# Substitutions in a nanobody against an Erwiniaceae peptidase

Target, a peptidase from Erwiniaceae: MAFQNPAQNFAEQRLNLGDLVTLSPHSTFLVRSDSSYPEAGIMQGSVLAIDRAITPQHRHIIVAEVEGELVLRRLLINPVSALQELRGDETITLLDESQELPVWGVVAYALTDVAGLGFHHPPDE

Starting nanobody (VHH), numbered sequentially along the chain: QVQLVESGGGLVQPGGSLRLSCAASGFTFSSYAMTWVRQAPGKGPEWIATINQGGGTRYADSTKGRFTISRDNAKNTLYLQMTSLKPEDTALYYCARLSLGYDSDTLFGYRGPGTQVTVSS

Here is the predicted structure of the unmutated complex.
Amino acid sequence: MAFQNPAQNFAEQRLNLGDLVTLSPHSTFLVRSDSSYPEAGIMQGSVLAIDRAITPQHRHIIVAEVEGELVLRRLLINPVSALQELRGDETITLLDESQELPVWGVVAYALTDVAGLGFHHPPDE
Amino acid sequence: QVQLVESGGGLVQPGGSLRLSCAASGFTFSSYAMTWVRQAPGKGPEWIATINQGGGTRYADSTKGRFTISRDNAKNTLYLQMTSLKPEDTALYYCARLSLGYDSDTLFGYRGPGTQVTVSS
Repeated sequence: MAFQNPAQNFAEQRLNLGDLVTLSPHSTFLVRSDSSYPEAGIMQGSVLAIDRAITPQHRHIIVAEVEGELVLRRLLINPVSALQELRGDETITLLDESQELPVWGVVAYALTDVAGLGFHHPPDE
Repeated sequence: QVQLVESGGGLVQPGGSLRLSCAASGFTFSSYAMTWVRQAPGKGPEWIATINQGGGTRYADSTKGRFTISRDNAKNTLYLQMTSLKPEDTALYYCARLSLGYDSDTLFGYRGPGTQVTVSS
């Protein structure tokens, strides 16, 4: 019985990482991170899939609108709505209950290049 | 250091056209997706359009069909062709590299100072 080389099978079958996840191309932005947020599973050089159509939920990592800027935060909803910083003291800032949640998008996935091989640009959409 | 400098804004009548330009330097322009964002006084940032490294484009519903994003990687320049302009398009328009910065949690932190577009009679 001959054992086939897994790398050979990969090349012949053209494995597609997109088959592992559901990404909505019309609402998803692929964003490179120059910083690390280890407790969120994000490393320097990671590509984040930020989806503007996902309903934000408690403890999601989100891009929030704060004072005219779009910033990465953890959304807290229970017992009150708040944003938590992902670095430093992880400061929690309470949100005004009378206003909509200031969520621009939800970070759905992070892809990290652990071997330093680099990412290719995505094909035309 | 990353530098982005917008130009081409101005005062224009409703129904008019403008072409915005963004000169990029201090980074490998062709390696990044690029974005136009606008911000009106008292409002949050509004994403307009994105062009990826390979030329694929996406547009916000509010500007789809009226605005066209393009890039010239040989000139390190990003463009936004705007047509059928409306008073609602009045805003500061800036170009941005689609990335999170090394010192900042900010999406669109690598951006220019912007160019003003004012649509009025």

All structures and binding outcomes described here are computed predictions, and none comes from an experiment.

## Round 1: S104G and Y110F

Together, S104G and Y110F are predicted to boost binding. In CDR3, S104 only grazes target Y37 and R87, whereas G104 hydrogen-bonds to Y37 through its backbone, perhaps helped by glycine's flexibility. F110 lacks the hydroxyl that bonded to target D34, and binder R97 also loses its salt bridge to D34. The two effects cannot be separated, and both substitutions enter the parent, the best design so far.

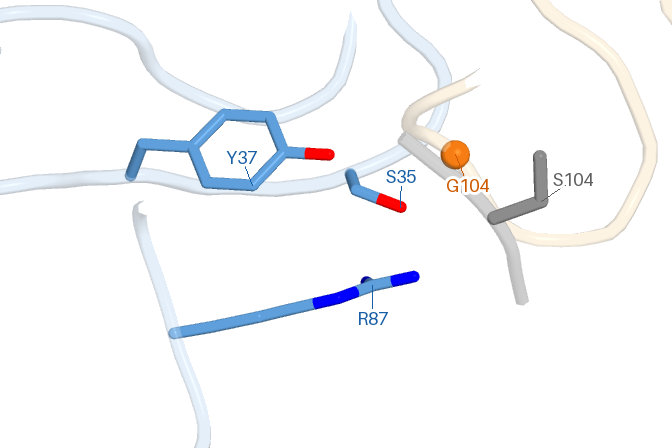
S104G near target S35, Y37 and R87, with the old side chain in gray, the new one in orange and target residues in blue. In every panel, a dashed line is a polar contact in that particular model; the text counts only contacts that most of the models share.

## Round 2: G104S and T106S

With G104S and T106S, predicted affinity is essentially unchanged. The S104 backbone bonds to target S35 and Y37, while position 106 trades packing against target V71 for a hydrogen bond to E69. The nanobody shifts, drawing its framework away from target E65 and pairing the backbone of W47 with target G68. Gains and losses appear to balance, and the parent is kept.

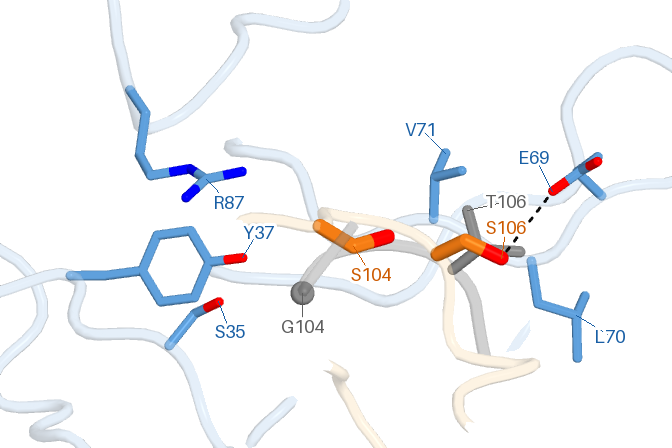
G104S and T106S with target S35, Y37, E69, V71 and R87.

## Round 3: S99N and L100Y

The variant carrying S99N and L100Y ranks far lower and is dropped. In the parent, S99 hardly reaches the target, but L100 nestles against target V31, S33 and L72. Tyrosine may be too bulky there, although the variant cannot be placed reliably and S99N may contribute.

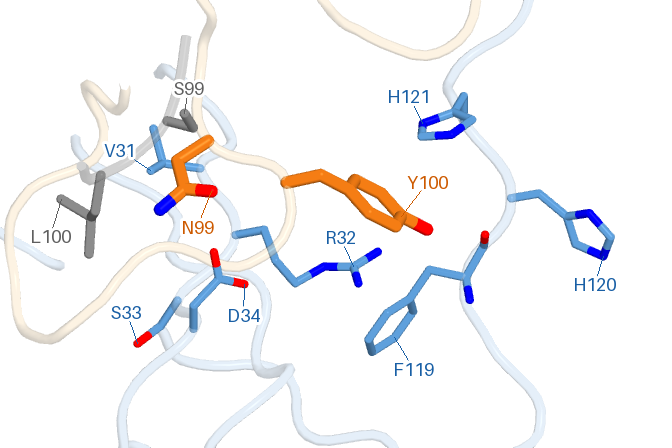
L100Y and S99N, laid onto the parent's pose, near target V31, R32, S33 and D34.

## Round 4: D103Q and F108W

D103Q with F108W brings a large predicted loss. The parent's D103 bonds to target R87 through its backbone, and F108 rests against target L70 and W104. A larger ring might crowd that patch, but with no dependable model of the complex, neither substitution can be singled out. The parent stays.

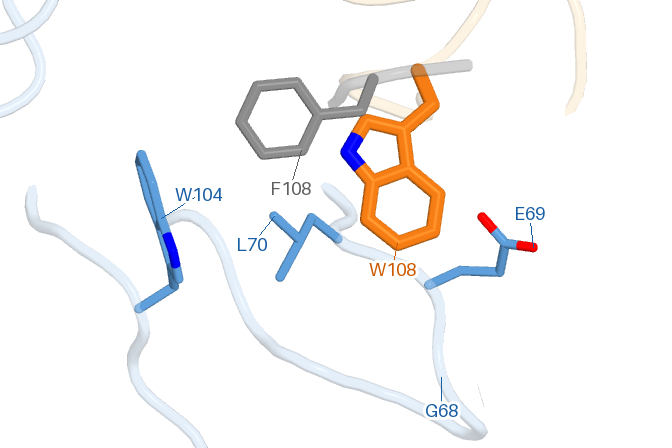
F108W beside target G68, E69, L70 and W104.

## Round 5: G104S

Predicted affinity falls sharply with G104S alone, so glycine is retained. The parent's G104 makes a backbone hydrogen bond to target Y37, while the variant's binding mode is uncertain. Serine was tolerated alongside T106S in round 2, which suggests that T106S compensates for it, possibly through the shifted pose.

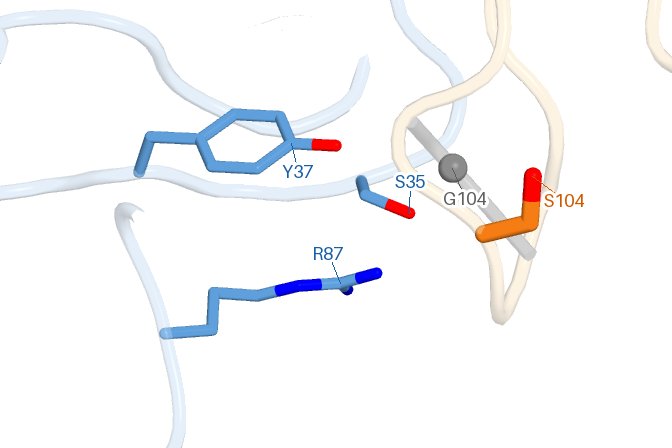
G104S with target S35, Y37 and R87.

## Round 6: L98R

L98R is predicted to diminish binding greatly and is not kept. L98 lies against the nonpolar target residues F29 and V31. No reliable pose emerges for the variant, but placing a charge on this hydrophobic surface is probably costly.

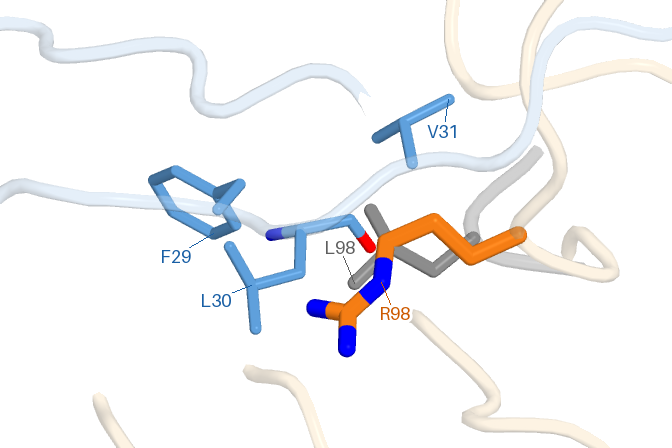
L98R, laid onto the parent's pose, beside target F29, L30 and V31.

## Round 7: T50W and L100W

Combining T50W and L100W ranks far lower than the parent, which stands. T50 in CDR2 only brushes target F29, whereas L100 already fits against target V31, S33 and L72. Either tryptophan could overfill its site, but the variant's placement is too uncertain to tell.

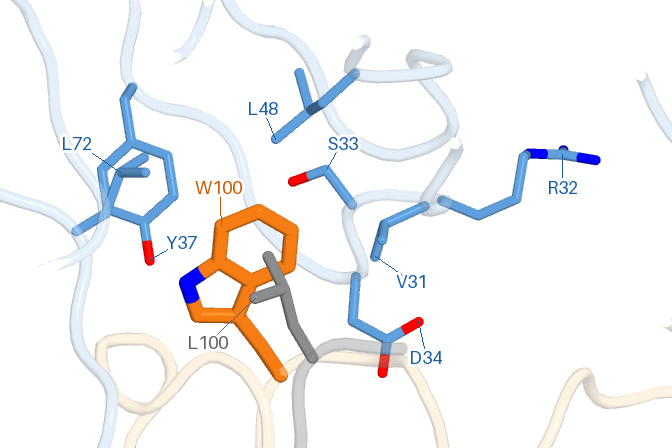
L100W among target V31, S33, Y37, L48 and L72.

## Round 8: G104A and L107F

A large predicted loss follows G104A and L107F, and both are discarded. The parent's L107 sits among target V31, V63, L70 and W104 and pairs its backbone with L70. Phenylalanine might disturb that fit, and alanine might restrict the backbone that bonds to target Y37. There is no trustworthy pose to test either idea.

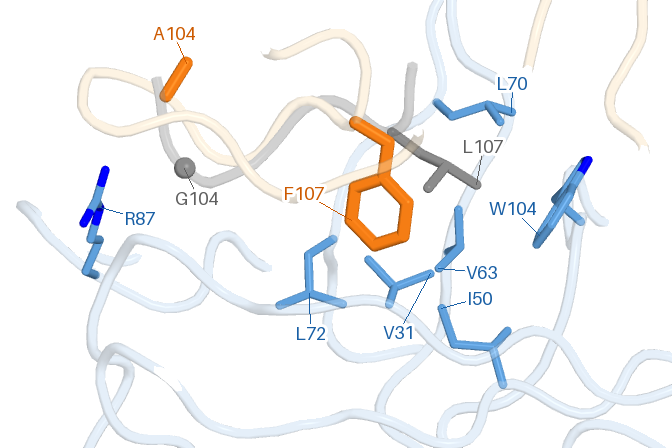
L107F and G104A with target V31, V63, L70, R87 and W104.

## Round 9: R58W and D105W

With R58W and D105W, predicted affinity falls steeply. In the parent, R58 bonds to the backbone of target P25 and T28 and leans on F29. Binder D105 forms a salt bridge with target R87 and hydrogen bonds to Y37 and the L72 backbone. The tryptophans replace charge with bulk at both sites, a plausible cause, though the complex is unresolved. Neither is kept.

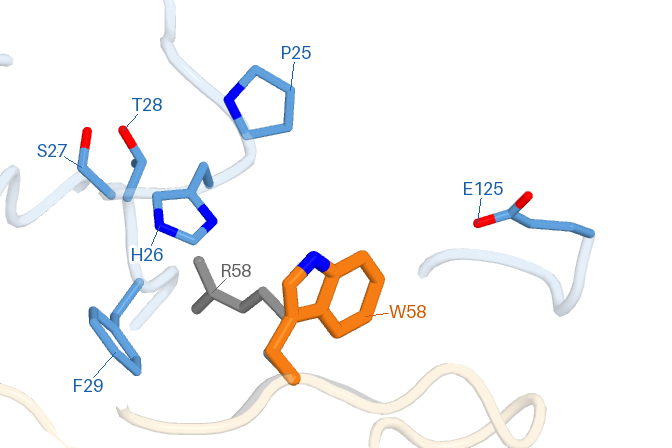
R58W, laid onto the parent's pose, near target P25, H26, T28 and F29.

## Round 10: R58A and T106S

R58A with T106S brings a large predicted gain and becomes the parent. Position 58 gives up its hydrogen bonds to target P25 and T28 and instead contacts target R52, where an arginine would probably be repelled. Position 106 leaves target V71 to hydrogen-bond with E69.

The nanobody shifts: framework G44 and P45 release target E65, P45 meets target E69, and W47 engages target G68 and L70. Round 2 showed a similar movement, pointing to the shared T106S as its source, but the gain belongs to the pair.

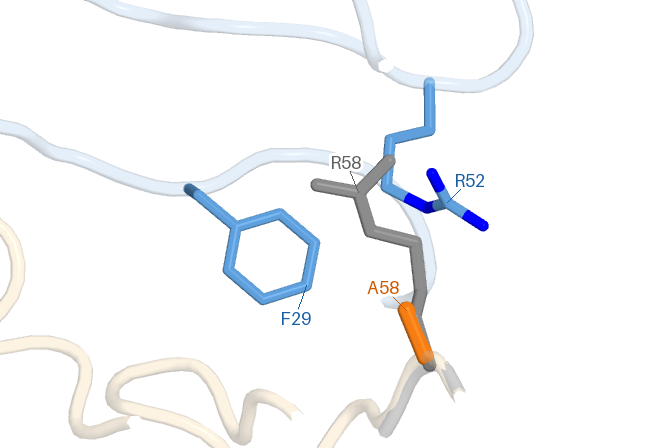
R58A near target F29 and R52, with the old binder laid onto the new pose.

## Round 11: L100D

L100D ranks far lower and is rejected. The aspartate makes hydrogen bonds to target S33, Y37 and the backbone of D34 and S35, but loses leucine's contact with L72. It also brings a negative charge close to target D34. Repulsion and lost hydrophobic packing probably outweigh the new bonds.

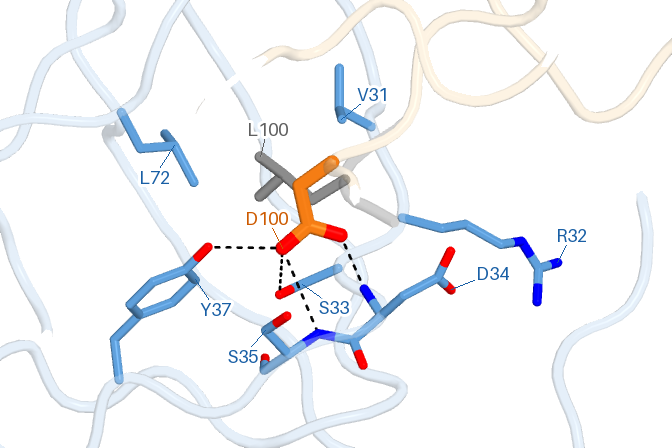
L100D with target S33, D34, S35, Y37 and L72.

## Round 12: L100F and D105G

L100F and D105G are predicted to diminish binding severely, leaving the parent in place. F100 reaches across target V31, V63 and L70 to L72, but no longer pairs with the R32 backbone. G105 loses both the salt bridge to target R73 and the backbone bond to L72. The broader hydrophobic contact apparently fails to make up for a less well anchored CDR3.

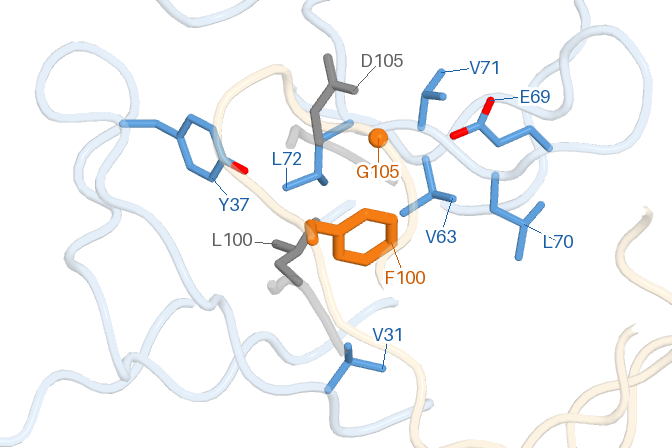
L100F and D105G with target V31, V63, L70, V71 and L72.

## Round 13: L100Q

Predicted affinity falls with L100Q, and leucine stays. Glutamine preserves the backbone bonds to target R32 and D34 and adds hydrogen bonds to S33, S35 and Y37, yet loses contact with L72. The loss is milder than with aspartate, suggesting that giving up nonpolar packing is costly even without charge repulsion.

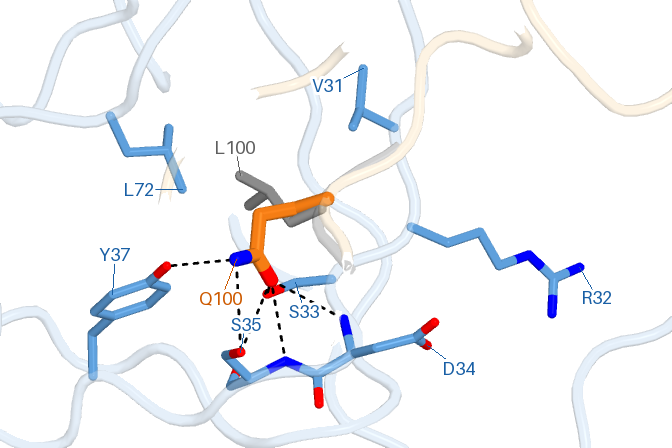
L100Q with target R32, S33, D34, S35, Y37 and L72.

## Round 14: L98F

L98F ranks higher and is carried forward. In the current pose, leucine contacts only target V31, whereas phenylalanine spans target F29, V31, L70 and W104. Binder L107 also gains contact with V31, while T50 loses target W104. The ring appears to cover this hydrophobic patch more fully, consistent with the predicted loss for arginine in round 6.

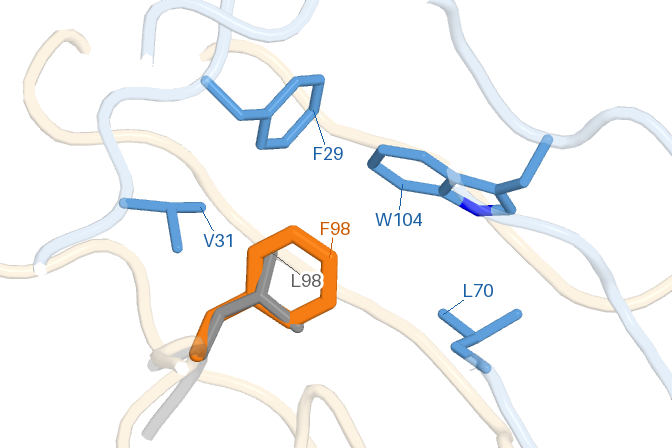
L98F with target F29, V31, L70 and W104.

## Round 15: Y32Q and L100V

Y32Q with L100V ranks about level with the parent and is not adopted. V100 keeps the backbone bonds to target R32 and D34 and the packing against S33 and L72, so a smaller aliphatic residue seems adequate. In CDR1, Q32 loses the tyrosine's contact with target R32, while S31 gains one with target H121.

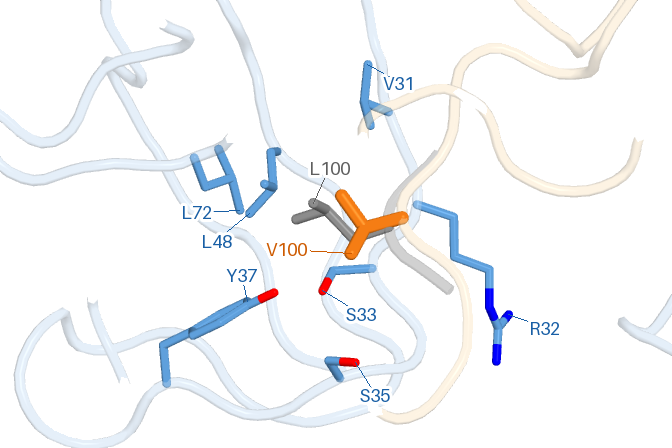
L100V with target V31, R32, S33 and L72.

## Round 16: S31D and D105G

Predicted affinity holds steady with S31D and D105G, and the parent remains. G105 gives up its bonds to target L72 and R73. Meanwhile, D31 hydrogen-bonds to target H121, which serine scarcely reached, and binder G104 gains a backbone bond to target S35. These may offset the loss, so D105G cannot be assumed harmless alone.

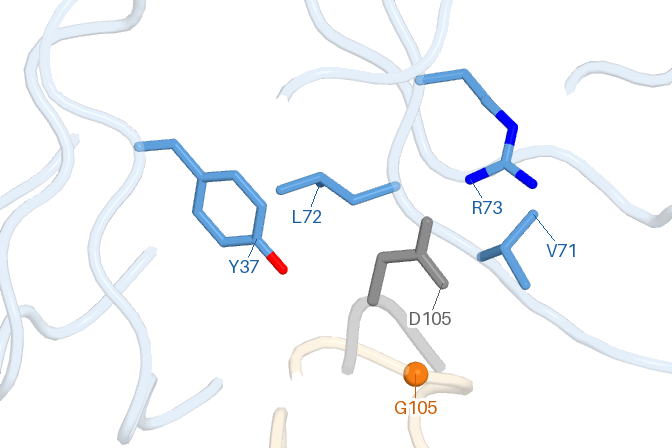
D105G near target Y37, V71, L72 and R73.

## Round 17: D103E and D105V

D103E and D105V produce a large predicted loss and are set aside. Position 103 makes little contact before or after. V105 touches target L70 but lacks the bonds to L72 and R73, and the nanobody moves, breaking the backbone pairing of W47 with target G68. This rearrangement may explain the loss, though neither substitution is tested alone.

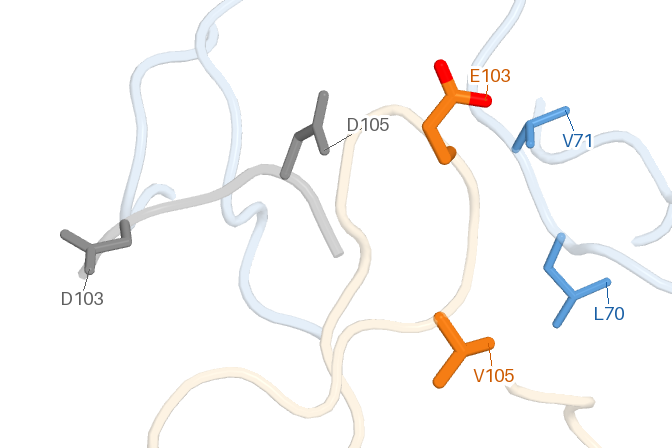
D105V and D103E near target L70 and V71, with the old binder laid onto the new pose.

## Final design: R58A, L98F, S104G, T106S and Y110F

The best design overall is the round 14 variant, which also carries the substitutions from rounds 1 and 10. It ranks far higher than the starting nanobody, and its interface is predicted with confidence.

Final sequence: QVQLVESGGGLVQPGGSLRLSCAASGFTFSSYAMTWVRQAPGKGPEWIATINQGGGTAYADSTKGRFTISRDNAKNTLYLQMTSLKPEDTALYYCARFSLGYDGDSLFGFRGPGTQVTVSS

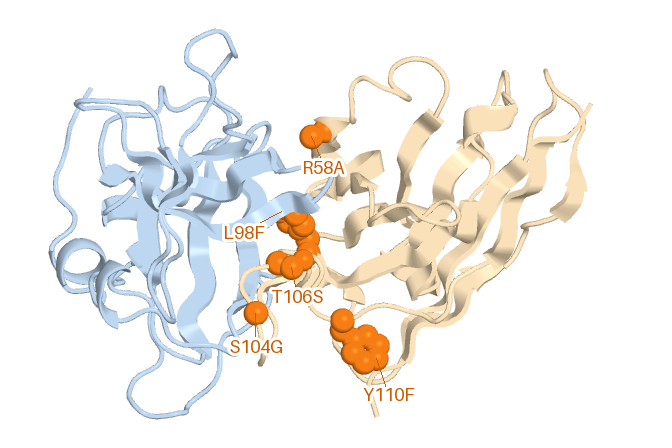
The final complex, with the target in pale blue, the binder in pale orange and side chains that differ from the start as orange spheres.

## What the target wants from a binder

The predictions favor a CDR3 that covers the target's hydrophobic strands and hydrogen-bonds to its backbone. Aromatic F98 suits the patch of target F29, V31, L70 and W104, supported by binder L107, F108 and framework W47. Position 100 favors a modest aliphatic side chain, leucine or apparently valine, that reaches target L72 while its backbone pairs with R32 and D34.

Around this core, the predictions favor small residues: G104 beside target Y37, and the combination of A58 near target R52 with S106. Binder D105 supplies a salt bridge to target R73 and a backbone bond to L72, and its replacement is tolerated only as glycine alongside S31D.

The clearest things to avoid are arginine at 98, polar or acidic residues at 100, and a return to serine at 104 without S106. Aromatics at 100 and bulkier residues at 50, 58, 105, 107 and 108 also rank lower, though only paired substitutions test them. At position 100, extra hydrogen bonds are not predicted to replace a good nonpolar fit.